Designing an antibody against a RinA family phage transcriptional activator

The target, a RinA family phage transcriptional activator or possibly one domain of it: MAETAEQYFKCYYSGKWEHDLAWRIHDLKYSHSTQDENVGGGRVKNVNTTLNSTIANIAAVEDDKIVRELRHKIETVKNYELSLDDYHVNLLKLRYAKKRHTWINDSNRLYKSVRQCQSDLKAIKDDFTQSVLFQPVENSTP

The starting Fv, with its heavy chain (HC) and light chain (LC) each numbered sequentially: VH: QVQLLESGAVLARPGTSVKISCKASGFTLTSYNMHWVKQRPGQGLEWIGGNFPYYGRTMYDPKFQGRVTITADTSTSTVFMELSSLRSEDTAVYYCARDILLSLGYWGQGTLVTVSS VL: DIQMTQSPSSLSASVGDRVTITCKASQDIRNLLSWYQQKPEKAPKSLIYYASNLADGVPSRFSGSGSGTDYTLTISSLQPEDFATYYCLQFYRSPLTFGGGTKVEIK

Predicted starting complex, target first:
């Protein structure tokens, strides 16, 4: 179940993946400390025990499969973005913003026709599919 | 300013190997798929293969599989193509090119390889 | 392998003429096609990508069109500097394949 180019751009530019990553890291860090105290002792902690627990939680974050996958996906879009000029980056940001925009509004902000912007977005998605996801282009969205 | 600077012309004997370089400047090599293209004198263009250093992916035309190796050194921003078991048909200009949006947007100046006995 | 049949192999035209060059793919390539201009002793230069998108700095007299298997490069008013050989390249499937080229000569 590999994500599509559309899903990568939608989830990256909306901020969903950065938000999900932040929540997953928070959940891992607090999974030990958000359990109300059930260890039979009070909240008395040794400084070395607190430091060791913090180190263990950091290691758990680094080893977590979901954290690794989200970081990889975010970095993948960031690396791809570096290959694009400002126009193509702005096109992605406008089309995949959380707030829905019309094509007419976005094309006016980009100083290009609607037809040109739509063609450029198709080119970006096909490029990402083949060059980044290493998947054949099949029924790309018209 | 984006530039692709290839290594100098090579004279080689049949049966030997050649390794040519393509030094990139003005961009981050790891963000791009890099290609090699052959052109024999007076002939058309022929794709050899490509390498995407960020993903460690390399692809070759089957006609060159087993004789060509494309590598990259990201620390020096350089892509390499090594062609072995040289033949007279390998006499050609070899171009490196940078892929963006499924287009070879920037090209090196070309490296002439001459194979003669 | 996808074969790209480019035609004509050469042509002669006068300054101001409309020139049309075609590439036919052996299968549908979904607009994953680019056009290049090469002058003698020079590296190729990108003209068109994704079938119809004009590359930066390319004069507007160049245009690309087509879909499926049939693609066309058009020069609307040929200029003296357009003397060159033109190539198409498909990016749809590995191995990437060029057309055989079209040499454009100015009368």
């Amino acid at each position: 179940m590999a994500e599509t180019a559309e899903q990568y751009f939608k989830c990256y530019y909306s901020g969903k993946w950065e938000h999900d990553l932040a929540w997953r890291i928070h959940d891992l860090k607090y999974s030990h400390s958000t359990q109300d105290e059930n260890v039979g002792g009070g909240r008395v902690k040794n400084v070395n025990t607190t430091l060791n627990s913090t180190i263990a939680n950091i290691a758990a974050v680094e080893d977590d499969k979901i954290v690794r996958e989200l970081r990889h996906k975010i970095e993948t879009v960031k690396n791809y973005e570096l290959s694009l000029d400002d126009y193509h980056v702005n096109l992605l940001k406008l089309r995949y913003a959380k707030k829905r925009h019309t094509w007419i509004n976005d094309s006016n902000r980009l100083y290009k026709s609607v037809r040109q912007c739509q063609s450029d977005l198709k080119a970006i998605k096909d490029d990402f599919t083949q060059s980044v996801l290493f998947q054949p282009v099949e029924n790309s969205t018209p | 300013q984006v530039q692709l600077l290839e290594s100098g012309a090579v004279l080689a004997r049949p049966g030997t190997s050649v390794k040519i370089s393509c030094k990139a400047s003005g961009f981050t090599l790891t963000s791009y798929n890099m290609h090699w293209v052959k052109q024999r004198p007076g002939q058309g263009l022929e794709w050899i293969g490509g390498n995407f250093p960020y993903y460690g992916r390399t692809m070759y035309d089957p006609k060159f599989q087993g004789r060509v190796t494309i590598t990259a050194d990201t620390s020096t921003s350089t892509v390499f193509m090594e062609l072995s078991s040289l033949r007279s048909e390998d006499t050609a200009v070899y171009y490196c090119a940078r892929d963006i949006l499924l287009s070879l947007g920037y090209w090196g100046q070309g490296t002439l390889v001459t194979v003669s006995s | 392998d996808i074969q790209m049949t480019q035609s004509p192999s050469s042509l002669s035209a006068s300054v101001g003429d409309r020139v049309t060059i075609t590439c036919k793919a052996s299968q549908d390539i979904r607009n994953l096609l680019s056009w290049y201009q090469q002058k003698p002793e020079k590296a190729p230069k990108s003209l068109i990508y994704y079938a119809s998108n004009l590359a930066d700095g390319v004069p507007s007299r160049f245009s690309g069109s087509g879909s499926g298997t049939d693609y066309t490069l058009t020069i609307s008013s040929l200029q003296p500097e357009d003397f060159a050989t033109y190539y198409c390249l498909q990016f749809y499937r590995s191995p990437l394949t060029f057309g055989g080229g079209t040499k454009v000569e100015i009368k």

All structures and binding changes here came from a model's prediction of each variant's interface, not from measurements.

Round 1. With HC F52L and HC L101G, computed binding fell sharply. HC F52, in CDR-H2, had rested against target F134, while HC L101, in CDR-H3, had nestled among target L84, H88, I124 and D127. The variant could not be placed reliably, so its contacts were unknown. Both mutations removed hydrophobic surface, and either could have caused the drop.

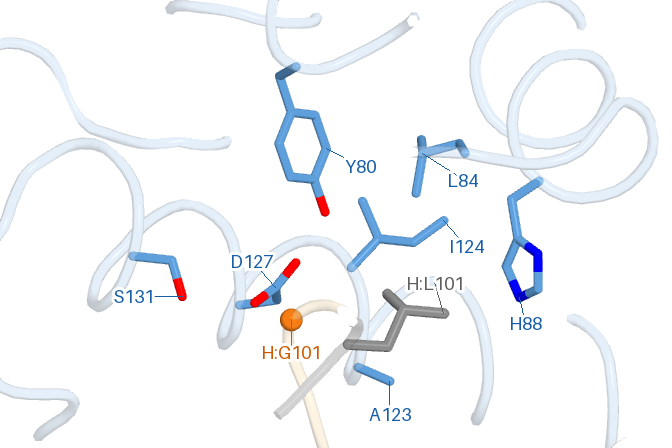
HC L101G laid onto the earlier pose near target L84, H88, I124 and D127, with the old side chain gray, the new one orange and target residues blue. Only one of the repeated predictions is pictured each time, with dashes for its possible hydrogen bonds; the text goes by what most predictions agree on, which may be fewer bonds.

Round 2. HC Y54N together with LC F91L ranked far worse than the starting design. The ring of HC Y54, in CDR-H2, had lain against target N79, and LC F91, in CDR-L3, had hydrogen-bonded through its backbone to target Q130. Two aromatic rings were removed at once, and with no dependable pose their effects could not be separated.

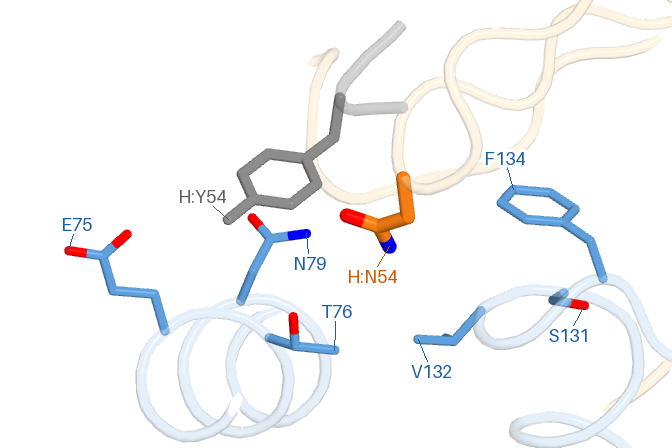
HC Y54N laid onto the earlier pose, near target E75, T76 and N79.

Round 3. HC D99Q raised computed binding. The CDR-H3 aspartate had sat close to target D127, putting like charges together. Glutamine is neutral and can donate hydrogen bonds, and it formed them with target D127 and S131. Exchanging repulsion for a polar partnership probably explained the gain. Elsewhere, LC Y49 bonded to target H88, while LC L32 and LC R93 lost touch with target D126 and P136, respectively. This became the best design so far.

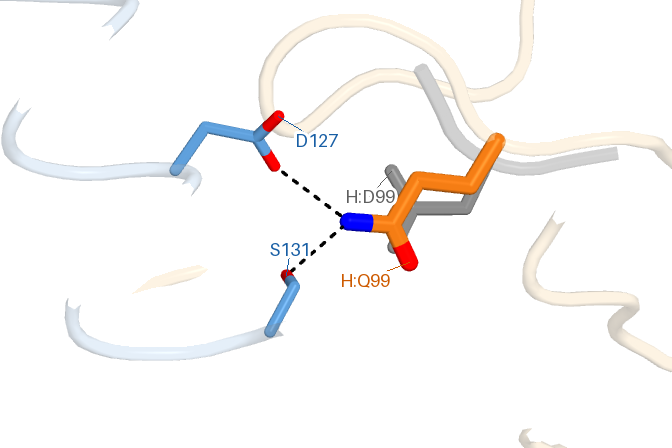
HC D99Q with target D127 and S131.

Round 4. Pairing HC Y54F with LC F91L sent computed binding far below that of the best design so far. HC F54 lay against target H72 instead of N79, and its neighbors HC F52 and HC Y55 lost contact with target S131 and V132. LC L91 kept the backbone bond to target Q130. LC F91L had now featured in two steep drops, casting suspicion on it, but it was never tested alone.

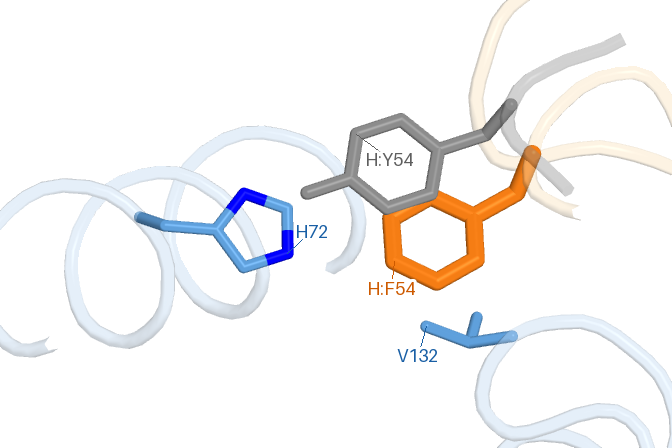
HC Y54F with target H72 and V132, the old binder laid onto the new pose.

Round 5. The variant carrying HC Q99N and LC R30H ranked far worse. Asparagine, one carbon shorter than glutamine, kept the hydrogen bond to target S131 but lost the one to D127. In CDR-L1, LC H30 bonded to target N139, where arginine had touched E138. The pose shifted, and CDR-H2 lost contacts with target N79 and V132. Shorter reach at HC 99 may have mattered, though so may the LC mutation.

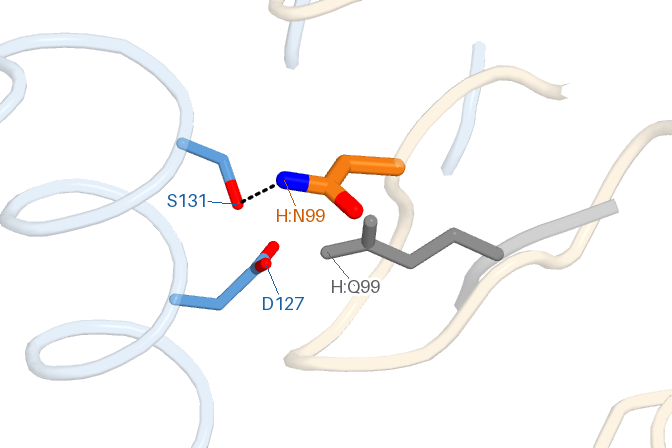
HC Q99N with target D127 and S131.

Round 6. Computed binding went up with HC S31N, F52Y, Y54F and R57K. In CDR-H1, HC N31 leaned on target L82 and S83, where serine had bonded to N79. HC Y52 now hydrogen-bonded to target N79, plausibly through its added hydroxyl, and touched V132 as well as F134. HC F54 spread across target E75, T76 and N79, while HC K57 preserved arginine's contact with F134. No single mutation could take the credit, but HC F54 was evidently acceptable in this company. All four were carried forward.

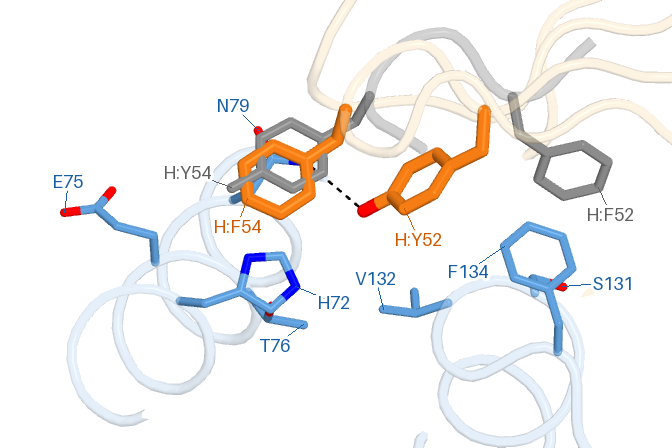
HC F52Y and HC Y54F with target E75, T76, N79, V132 and F134.

Round 7. HC L101S, on its own, caused a large fall in computed binding and left no trustworthy pose. Leucine had filled the space among target L84, H88, I124 and D127. A small, polar serine would be expected to leave the hydrophobic side chains there uncovered. This suggested that losing the leucine could have been enough to explain round 1.

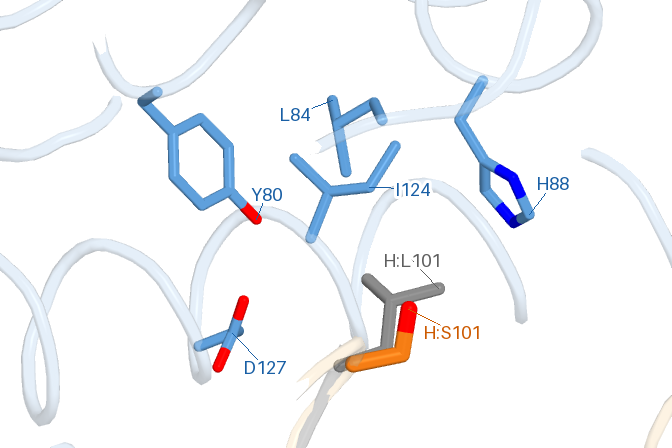
HC L101S laid onto the earlier pose, among target L84, H88, I124 and D127.

Round 8. Combining HC Y32F, F54Y, Y55G and L102A gave a design that ranked far worse. HC F32 still touched target S83, but HC Y54 turned from target E75, T76 and N79 to H72. HC G55 made no lasting contact, whereas tyrosine had engaged target H72, T76, V132 and F134. In CDR-H3, HC A102 held on to target D127 but lost D126. The bond from HC Y52 to target N79 also disappeared. The cost may have been spread over several of these changes.

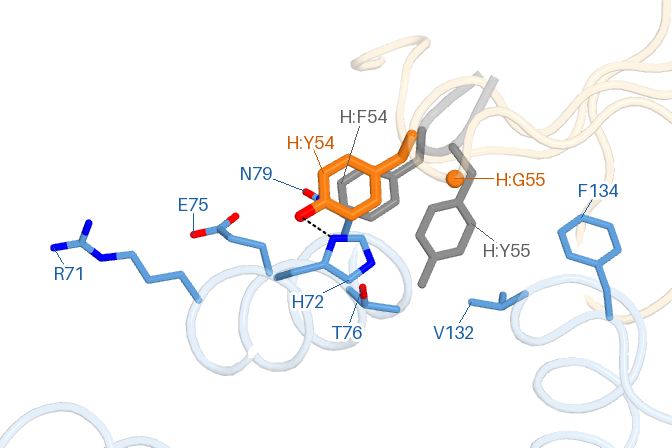
HC F54Y and HC Y55G with target H72, E75, T76, N79, V132 and F134.

Round 9. LC Y92V lowered computed binding. The CDR-L3 tyrosine had covered target V137 and E138 and hydrogen-bonded to E138. Valine offered only a backbone bond to target Q130, probably being too short to reach that loop. Contacts also rearranged around CDR-H2, where HC Y52 lost target N79 and V132, so the effect was not necessarily all local.

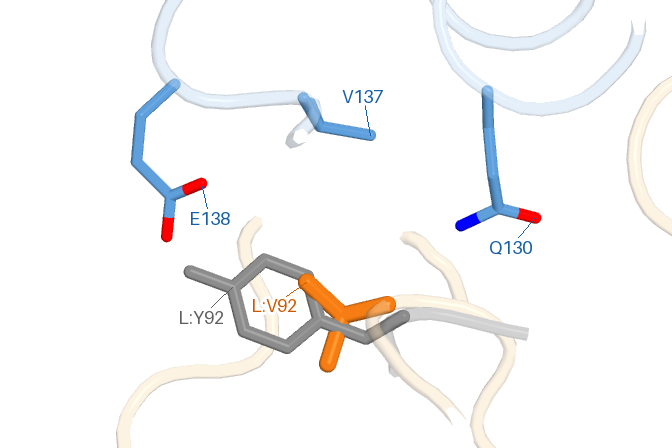
LC Y92V with target Q130, V137 and E138.

Round 10. After LC N53E, the design ranked far worse. The CDR-L2 asparagine had hydrogen-bonded to target D120. Glutamate found new partners in target Q116 and S119, but brought a negative charge next to D120, and HC Q99 lost its bond to target D127. In a mirror image of round 3, repulsion seemed to outweigh the new hydrogen bonds.

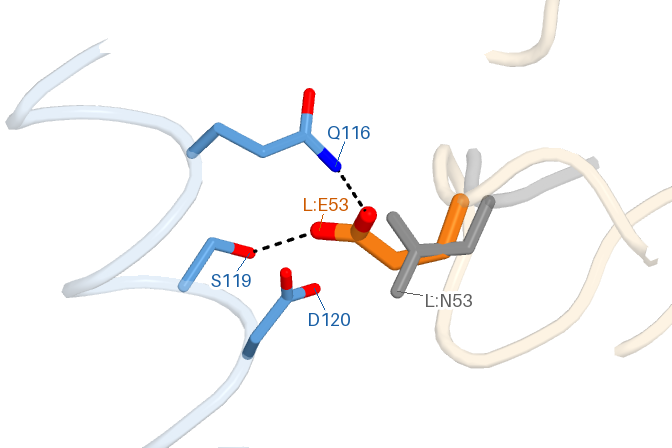
LC N53E with target Q116, S119 and D120.

Round 11. Computed binding went down with HC N31K and HC F54Y. HC K31 bonded to target N79 and kept contact with L82, but gave up S83. HC Y54 touched only target N79, without the E75 and T76 contacts of phenylalanine. As in round 8, restoring this tyrosine coincided with HC Y52 losing its bond to target N79, although the lysine could also have competed for that partner.

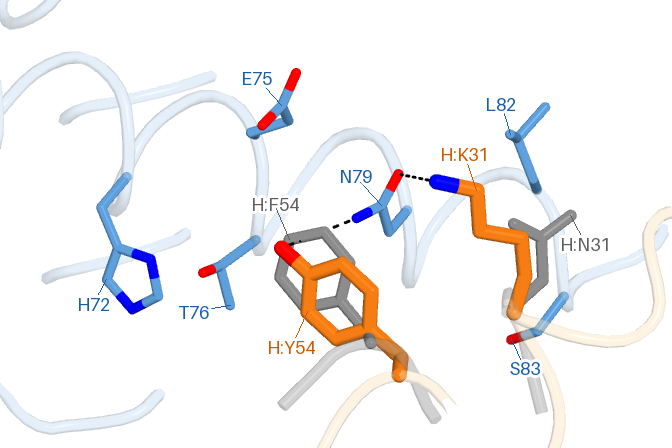
HC F54Y and HC N31K with target E75, T76, N79, L82 and S83.

Round 12. LC Y50F ranked worse than the best design so far. The CDR-L2 ring still lay against target K122, A123 and D126, but without its hydroxyl it no longer hydrogen-bonded to D126. Although other contacts shifted too, this small chemical change pointed to the value of a hydrogen-bond donor facing that aspartate.

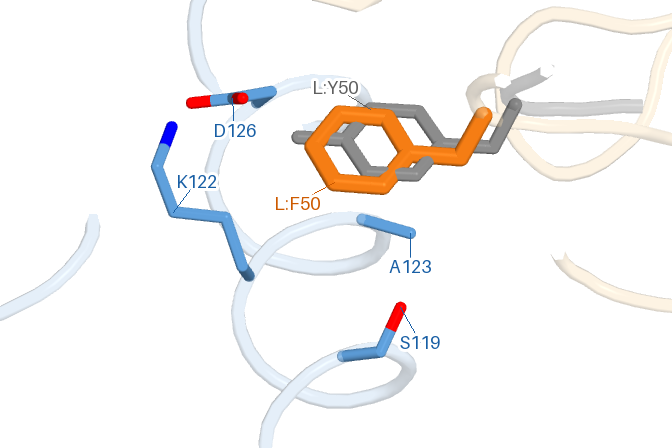
LC Y50F with target K122, A123 and D126.

Round 13. HC M59Y and HC L101Y brought computed binding down steeply, and no reliable pose emerged. HC M59, in CDR-H2, had only grazed target F134, whereas HC L101 had been surrounded by target side chains. Tyrosine may have been too bulky or too polar for that site. Together with glycine and serine, it suggested a need for leucine's size and character, though a contribution from HC M59Y remained possible.

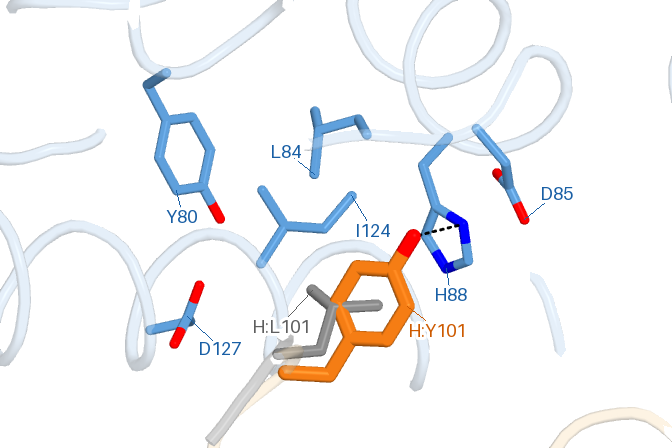
HC L101Y laid onto the earlier pose, near target L84, H88, I124 and D127.

Round 14. With HC Y55N and LC A55Q, computed binding rose. HC N55 gave up tyrosine's hydrogen bonds to target H72 and T76 and only brushed V132 and F134. LC 55, in CDR-L2, had no persistent target contact before or after. LC R93 regained target P136, while HC L101 lost D127. These contacts did not explain the gain, but they showed that tyrosine was dispensable at HC 55 in this setting. Both mutations were kept.

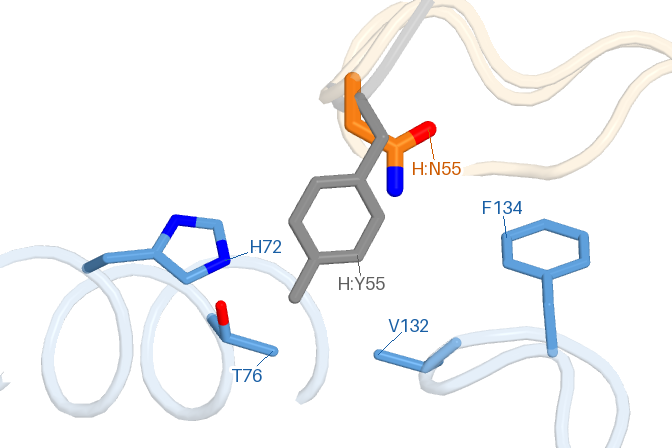
HC Y55N with target H72, T76, V132 and F134.

The round 14 design was the best overall, ranking far better than the start with a confidently predicted interface. It carried HC S31N, F52Y, Y54F, Y55N, R57K and D99Q, plus LC A55Q.

The final sequence: VH: QVQLLESGAVLARPGTSVKISCKASGFTLTNYNMHWVKQRPGQGLEWIGGNYPFNGKTMYDPKFQGRVTITADTSTSTVFMELSSLRSEDTAVYYCARQILLSLGYWGQGTLVTVSS VL: DIQMTQSPSSLSASVGDRVTITCKASQDIRNLLSWYQQKPEKAPKSLIYYASNLQDGVPSRFSGSGSGTDYTLTISSLQPEDFATYYCLQFYRSPLTFGGGTKVEIK

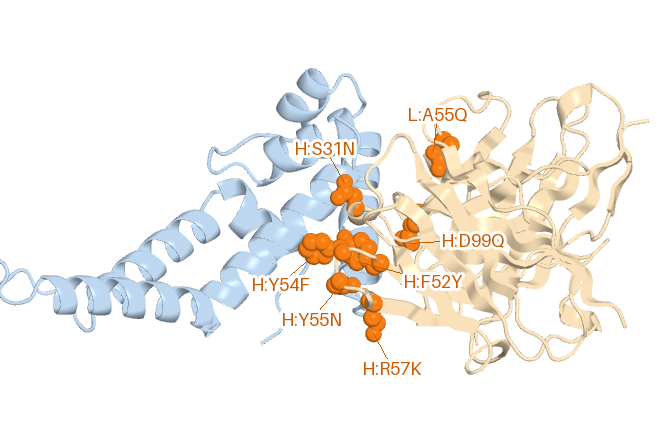
The final complex, with the target pale blue, the binder pale orange and side chains that differ from the start shown as orange spheres.

The predictions favored a leucine at HC 101, seated among target L84, H88 and I124, and neutral hydrogen-bond donors along the target's acidic helix. These were glutamine at HC 99 for D127 and S131, tyrosine at LC 50 for D126, and asparagine at LC 53 for D120. Tyrosine at LC 92, beside target V137, also did better than valine.

With less certainty, because they changed only in groups, the predictions favored tyrosine at HC 52 spanning target N79, V132 and F134, and phenylalanine at HC 54 over E75, T76 and N79. The same caution applied to keeping HC L102 against target D126 and D127, and to keeping LC F91. What the predictions most clearly disfavored was replacing HC L101 with a small polar residue, removing the hydroxyl of LC Y50, or placing an acidic side chain beside target D120 or D127.